# Designing a minibinder against a Planctomycetota PEP-CTERM protein

## The target and its site

The target was a PEP-CTERM sorting domain-containing protein from a Planctomycetota bacterium, possibly represented here by a single domain. Its site was a largely hydrophobic surface formed by β-strands and proline-containing loops.

Target sequence: MRLSMTCLLLVGVLVAGSTEAQTTGFPGFNDYTITGLGSGSTSCTALTFATPVTLNFQISTAGPGRVVYLMASDLPCFPGTFTGFTCQGTTFDLIWTPSFFFTPLPLTGPFGFTGTSLAVPPLLAPFRFSTQCAIIDPGCAGLVLFTQAYEVILI

Starting 65-residue minibinder: MDIEFLYDEDGYLDKEIFVYKKGIVLAFDFSDPDNVKMAIYNKDKFDEEIIEKYPKREKIENLPF

In silico complex, binder last:
């Protein structure tokens, strides 16, 4: 594979230099909002909230009965952490660590929405986490459709 | 950052918590596996109100995260 050594280096440089395709939320497909913010945004947008606050995580999908996972990480959001075989080329944009968390949300209702909430008390120190949702779409060859991700900053 | 696993009296995982050096606790409640709940606390309040309910627990200390 004479081309593979040079090709791998050039491809690796091009992929790293191209900033990876950034996942964008699209309402009615893969859109993720937090307390009404960020609809249609590109991954790793920062959202800042003064505490106390109730964070309402809402996901808009293409239809009812979808399985959605809420994911979170205590490391910074990084677009394109994993760019494997997914729906529509959407990317996993969180850094996997021992503190990485994911949980299923309720199945999407008649209009394709699901969500959960987190009541944040007045914090004595700033806190940041990154978050993204994964939608399981069996009609897509890649199976997994990612939403845009966020940096969430609590002050 | 420290991770603690808090077990109920039957030995099942009840909570997983992340304890940050800045005095913030991020907690995940697994008591209903179909509805994992998140909570965030100032560490002092968590220590006063919650952690004493969990004598059985495991801890992983000094993670670089």
């Amino acid at each position: 594979m004479r081309l593979s050594m040079t090709c791998l280096l050039l491809v690796g440089v091009l992929v790293a230099g191209s900033t990876e395709a950034q996942t964008t939320g699209f309402p009615g497909f893969n859109d993720y909002t937090i307390t009404g913010l960020g609809s249609g945004s590109t991954s790793c947008t920062a959202l800042t909230f003064a505490t106390p606050v109730t964070l309402n995580f809402q996901i808009s999908t293409a239809g009812p009965g979808r399985v959605v996972y809420l994911m979170a990480s205590d490391l910074p959001c990084f677009p394109g952490t994993f760019t494997g075989f997914t729906c529509q080329g959407t990317t996993f944009d969180l850094i996997w660590t021992p503190s990485f968390f994911f949980t299923p949300l309720p199945l999407t209702g008649p209009f394709g929405f699901t969500g959960t909430s987190l009541a944040v008390p007045p914090l004595l120190a700033p806190f940041r986490f990154s978050t993204q949702c994964a939608i399981i779409d069996p009609g897509c060859a890649g199976l997994v459709l990612f939403t845009q991700a966020y940096e969430v900053i609590l002050i | 950052m420290d991770i603690e696993f808090l077990y109920d009296e039957d030995g099942y995982l009840d909570k997983e918590i992340f304890v940050y050096k800045k005095g913030i606790v991020l907690a995940f409640d697994f008591s209903d596996p179909d509805n994992v709940k998140m909570a965030i606390y100032n560490k002092d309040k968590f220590d006063e109100e919650i952690i004493e309910k969990y004598p059985k627990r495991e801890k992983i200390e000094n993670l670089p995260f």

All structures and outcomes below came from a structural model, and are plausible predictions that no experiment has verified. Each candidate was made from, and compared with, the best design up to that point, called the working design. Mutated positions always belong to the binder.

## Around the target's P98–P104 segment

The first candidate changed K to S at position 22 and D to S at position 34, both in loops, and predicted affinity increased. K22 had rested against target A125, whereas serine only grazed A125 and P126. S34 came lightly against target P104, where aspartate had made no lasting contact. Nearby, binder V36 gained a backbone hydrogen bond to target T103, which may explain the benefit, although neither mutation could be credited alone. Both were kept.

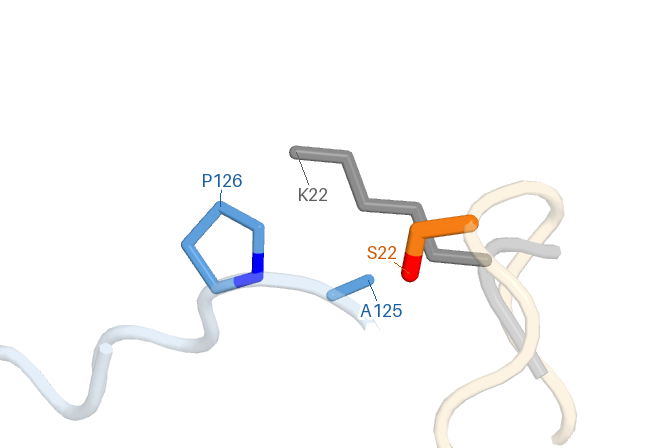
K to S at position 22 beside target A125 and P126, with the old side chain gray, the new one orange and target residues blue. Only one of the repeated predictions is pictured each time, with dashes for its possible hydrogen bonds; the description keeps to bonds found in a majority of the models.

Changing E to K at position 16 (strand 2) and F to I at position 28 (strand 3) was predicted to be beneficial. Glutamate had only brushed target P98, while lysine, a hydrogen-bond donor, bonded to its backbone. The smaller isoleucine gave up target S99 but retained F101. The new bond was a plausible source of the gain, and both mutations entered the working design.

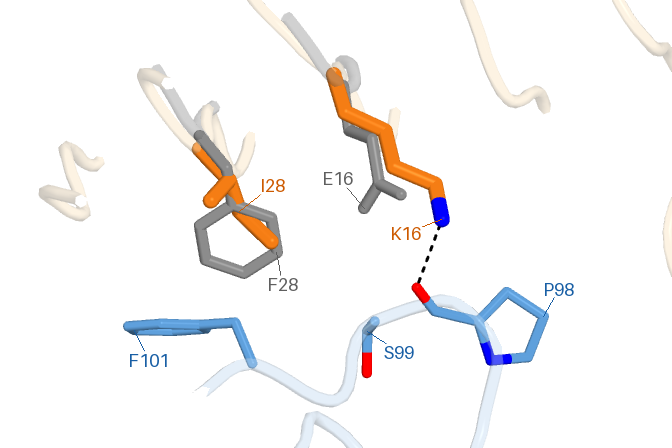
F to I at position 28 and E to K at position 16, with target P98, S99 and F101.

## Around target D74 and F127

The next candidate carried K to F at position 16 and Y to M at position 20, both in strand 2. Predicted affinity fell sharply, and the model could not place the binder reliably. K16 had bonded to the backbone of target P98, while Y20 had hydrogen-bonded to target D74 and lain against F127. Neither replacement could supply those bonds, a likely reason for the loss.

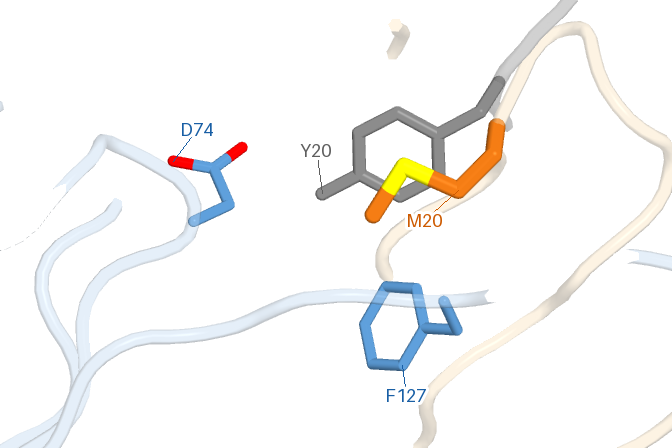
Y to M at position 20, with target D74 and F127.

Y to W at position 20, together with N to S at loop position 35, was predicted to be strongly deleterious, leaving the binding mode uncertain. N35 had only skimmed target T103, so suspicion fell on the tryptophan. Although aromatic, it is larger than tyrosine and holds its donor group elsewhere, perhaps out of reach of target D74.

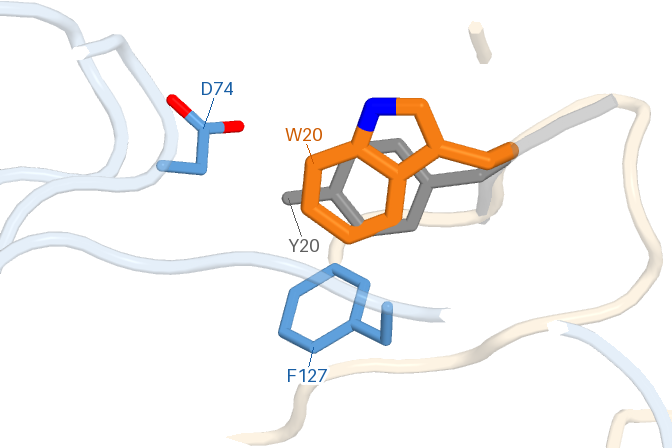
Y to W at position 20, overlaid on the earlier pose beside target D74 and F127.

With L to Q at position 26 (strand 3) and A to F at position 39 (strand 4), predicted affinity decreased greatly. No dependable complex emerged. L26 had leaned on target F127, and A39 had lain just within reach of L118. A polar amide may have suited the aromatic surface poorly, or the added ring may have lacked room.

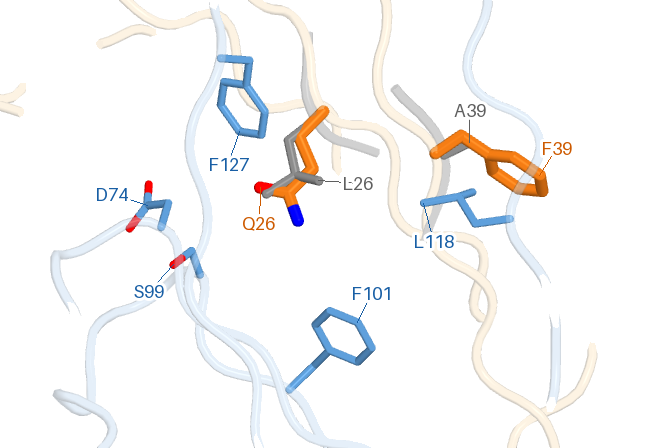
L to Q at position 26 and A to F at position 39, overlaid on the earlier pose with target D74, S99, F101, L118 and F127.

A large drop in predicted affinity followed S to M at loop position 22 and N to Y at position 42 in strand 4. S22 had been peripheral, but N42 had hydrogen-bonded to the backbone of target P122 and L124 while touching L123 and L124. Tyrosine probably could not reproduce the compact amide's fit to this loop, though the candidate's placement was too uncertain to confirm it.

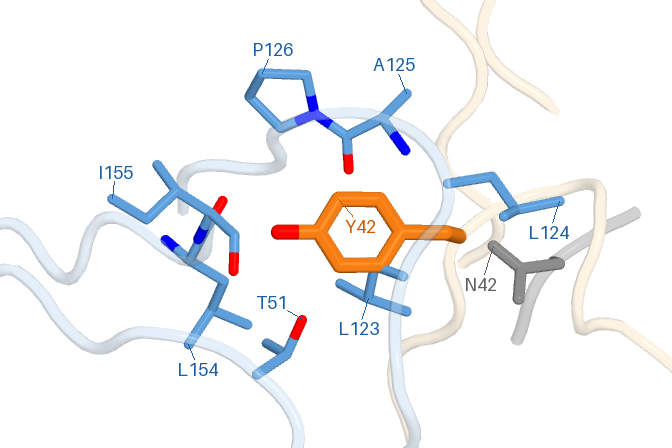
N to Y at position 42, overlaid on the earlier pose near target L123, L124, A125 and P126.

Y to R at position 20 and M to K at position 38 (strand 4) were together predicted to be highly deleterious, again without a trustworthy pose. Arginine could in principle pair with target D74, but lacked the ring that had met F127. Lysine put a charge where methionine had contacted target F101 and F129, and burying it there would probably be costly.

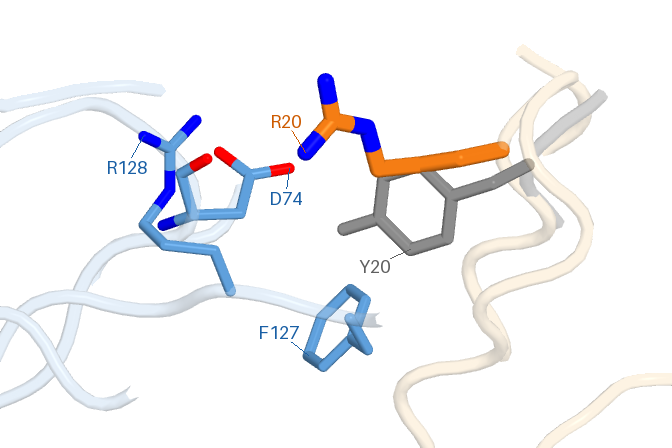
Y to R at position 20, overlaid on the earlier pose with target D74, F127 and R128.

The chemically conservative pair of I to M at position 24 (strand 3) and Y to F at position 41 (strand 4) lowered predicted affinity steeply. The model did not settle on a complex. I24 had nestled among target L123, A125 and F127, while Y41 had scarcely reached L123. The branched shape of isoleucine may have mattered, or the tyrosine hydroxyl may have supported the binder's own fold.

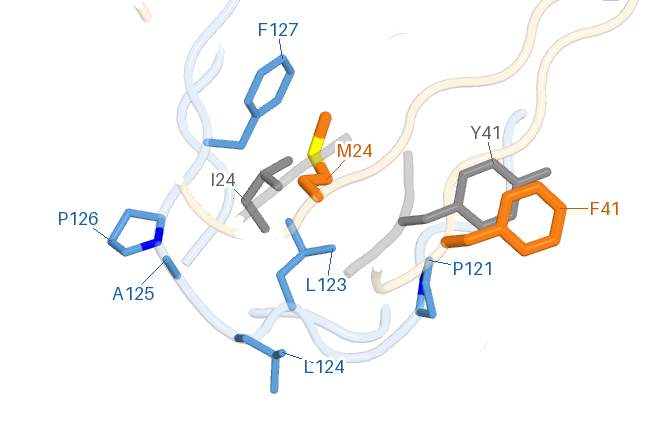
I to M at position 24 and Y to F at position 41, beside target P121, L123, A125 and F127.

## The target's hydrophobic face and its margins

Predicted affinity decreased with F to M at position 18 (strand 2) and M to H at position 38. M18 retained target S99 but lost P98. H38 kept target F101 and hydrogen-bonded to T103, but no longer reached F129. Binder V36 also lost its backbone bond to T103, and binder I40 exchanged target F127 for V120. The new polar contact, with small gains elsewhere, apparently did not repay these losses.

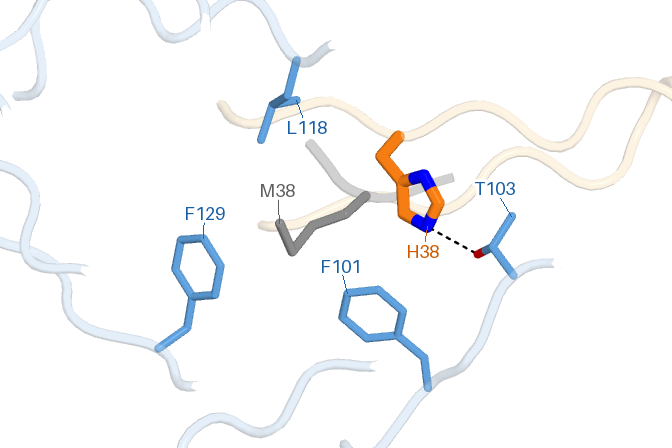
M to H at position 38, with target F101, T103, L118 and F129.

I to W at position 3 (strand 1) and I to R at position 24 were predicted to be severely deleterious. The binder adopted a different pose, in which neither new residue held a stable contact with the target. I3 had been marginal, near target P98, so the likelier cause was a charged side chain at the nonpolar patch of target L123, A125 and F127.

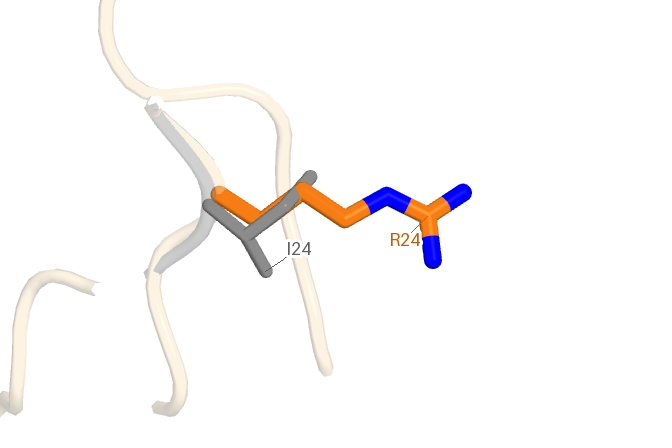
I to R at position 24, with the earlier binder laid onto the candidate's pose.

Two strand 4 mutations, V to T at position 36 and I to F at position 40, caused a major decrease in predicted affinity and left the docking unresolved. V36 had bonded to target T103 through its backbone, which threonine could also do. I40 had fitted against target L123 and F127, where a rigid ring may have been too bulky.

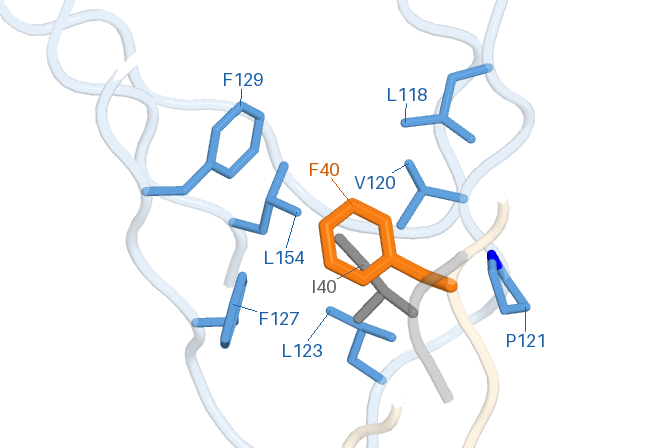
I to F at position 40, among target L118, V120, L123, F127, F129 and L154.

In the same strand, M to Q at position 38 with A to P at position 39 was predicted to be very deleterious, and gave no credible pose. Glutamine offered target F101 and F129 a more polar partner than methionine. Proline, replacing an alanine that grazed target L118, removed a backbone NH and may have distorted the strand.

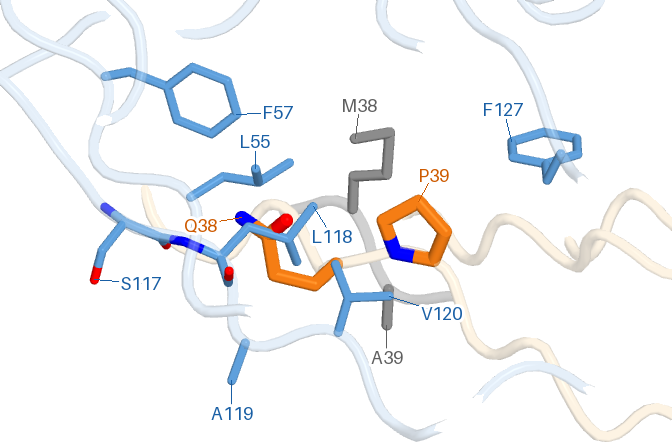
M to Q at position 38 and A to P at position 39, overlaid on the earlier pose near target F57, L118, V120 and F127.

When M to F at position 38 was combined with I to E at position 50 (helix 1), predicted affinity increased. Where methionine had met target F101 and F129, phenylalanine lay against F57, F101 and L118. Binder F30, V36 and I40 gained contacts with target F101, T103 and L154, respectively, while binder L26 loosened from F127 and F65 from P98. Position 50 made no sustained target contact in either form, so better filling of the hydrophobic face by F38 was the probable explanation. Both mutations were carried forward.

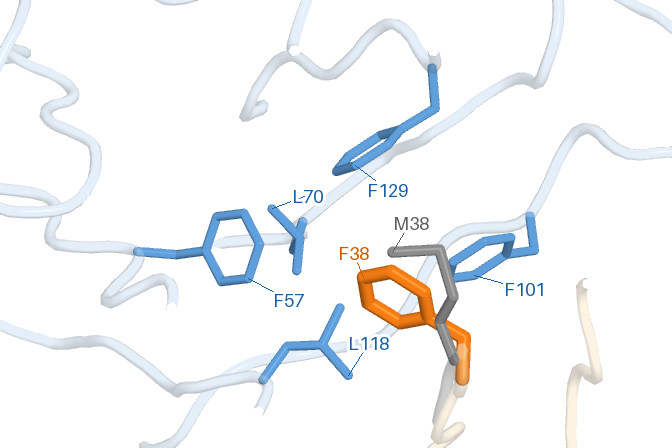
M to F at position 38, with target F57, L70, F101, L118 and F129.

V to Y at position 36 and I to Y at position 40 reduced predicted affinity drastically, with no well-defined complex. V36 had sat against target T103, and I40 had by then been touching target L123, F127, F129 and L154. As with phenylalanine earlier, a ring at position 40 may have crowded this cluster, here also bringing a hydroxyl into nonpolar surroundings.

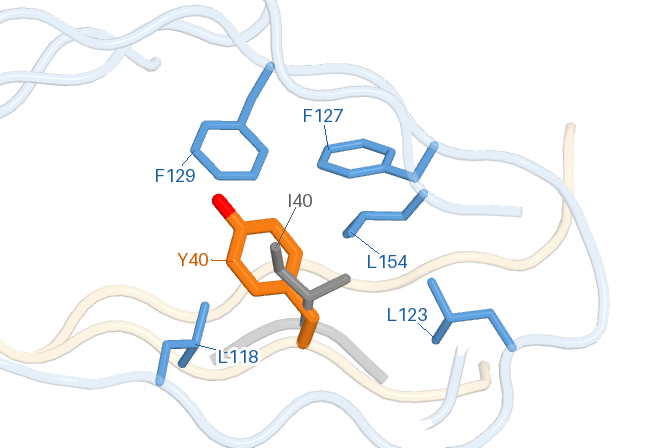
I to Y at position 40, overlaid on the earlier pose with target L118, L123, F127, F129 and L154.

## The flanks at target D74 and T103

Y to F at position 20 and V to R at position 36 were predicted to be strongly deleterious. F20 still touched target D74 and F127, but could not hydrogen-bond to D74. R36 preserved the T103 contacts and added a bond to the backbone of target F102. Meanwhile, binder F30 lost target F101, and binder I40 traded L154 for L118. The missing hydroxyl was consistent with the other results at position 20, although arginine may have contributed.

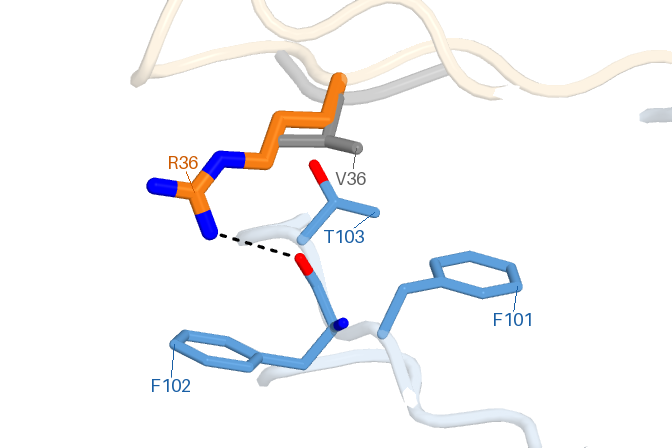
V to R at position 36, beside target F101, F102 and T103.

L to Y at position 26 with S to A at loop position 34 was predicted to be neutral. Leucine had only grazed target F127, whereas tyrosine lay against D74, S99 and F127 and bonded to the S99 backbone. Alanine, like serine, lightly touched target T103 and P104. Binder I28, V36 and F38 also gained contacts, so the interface did not explain the lack of improvement. The working design was left unchanged.

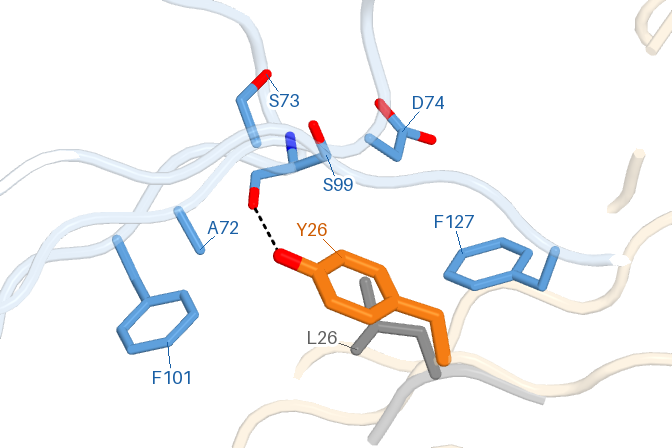
L to Y at position 26, with target D74, S99, F101 and F127.

## The interface as a whole

The best design retained K16, S22, I28, S34, F38 and E50. Its predicted affinity was far higher than that of the starting design, and its interface was modelled with confidence.

Final sequence: MDIEFLYDEDGYLDKKIFVYKSGIVLAIDFSDPSNVKFAIYNKDKFDEEEIEKYPKREKIENLPF

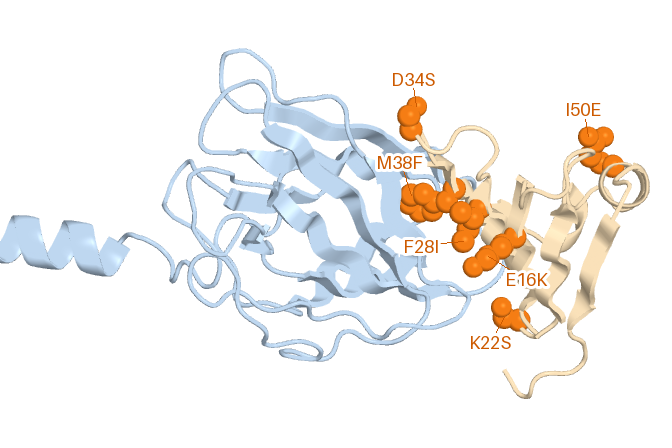
The final complex, with the target pale blue, the binder pale orange and side chains that differ from the start as orange spheres.

Because mutations came in pairs, preferences at single positions remained inferences. The predictions favored a hydrophobic center, with phenylalanine at binder position 38 against target F57, F101 and L118, and isoleucines at 24 and 40 around target L123 and F127. Binder I28 and F30 also covered target F101, and F18 covered P98 and S99. Around this center, the predictions favored well-placed hydrogen bonds: binder Y20 to target D74, K16 to the P98 backbone, the V36 backbone to T103, and N42 to the backbone of P122 and L124.

They disfavored polar or charged residues at position 38, rings at 40, proline in strand 4, and every tested replacement of Y20, I24 or N42. Additional contacts alone did not guarantee higher predicted affinity.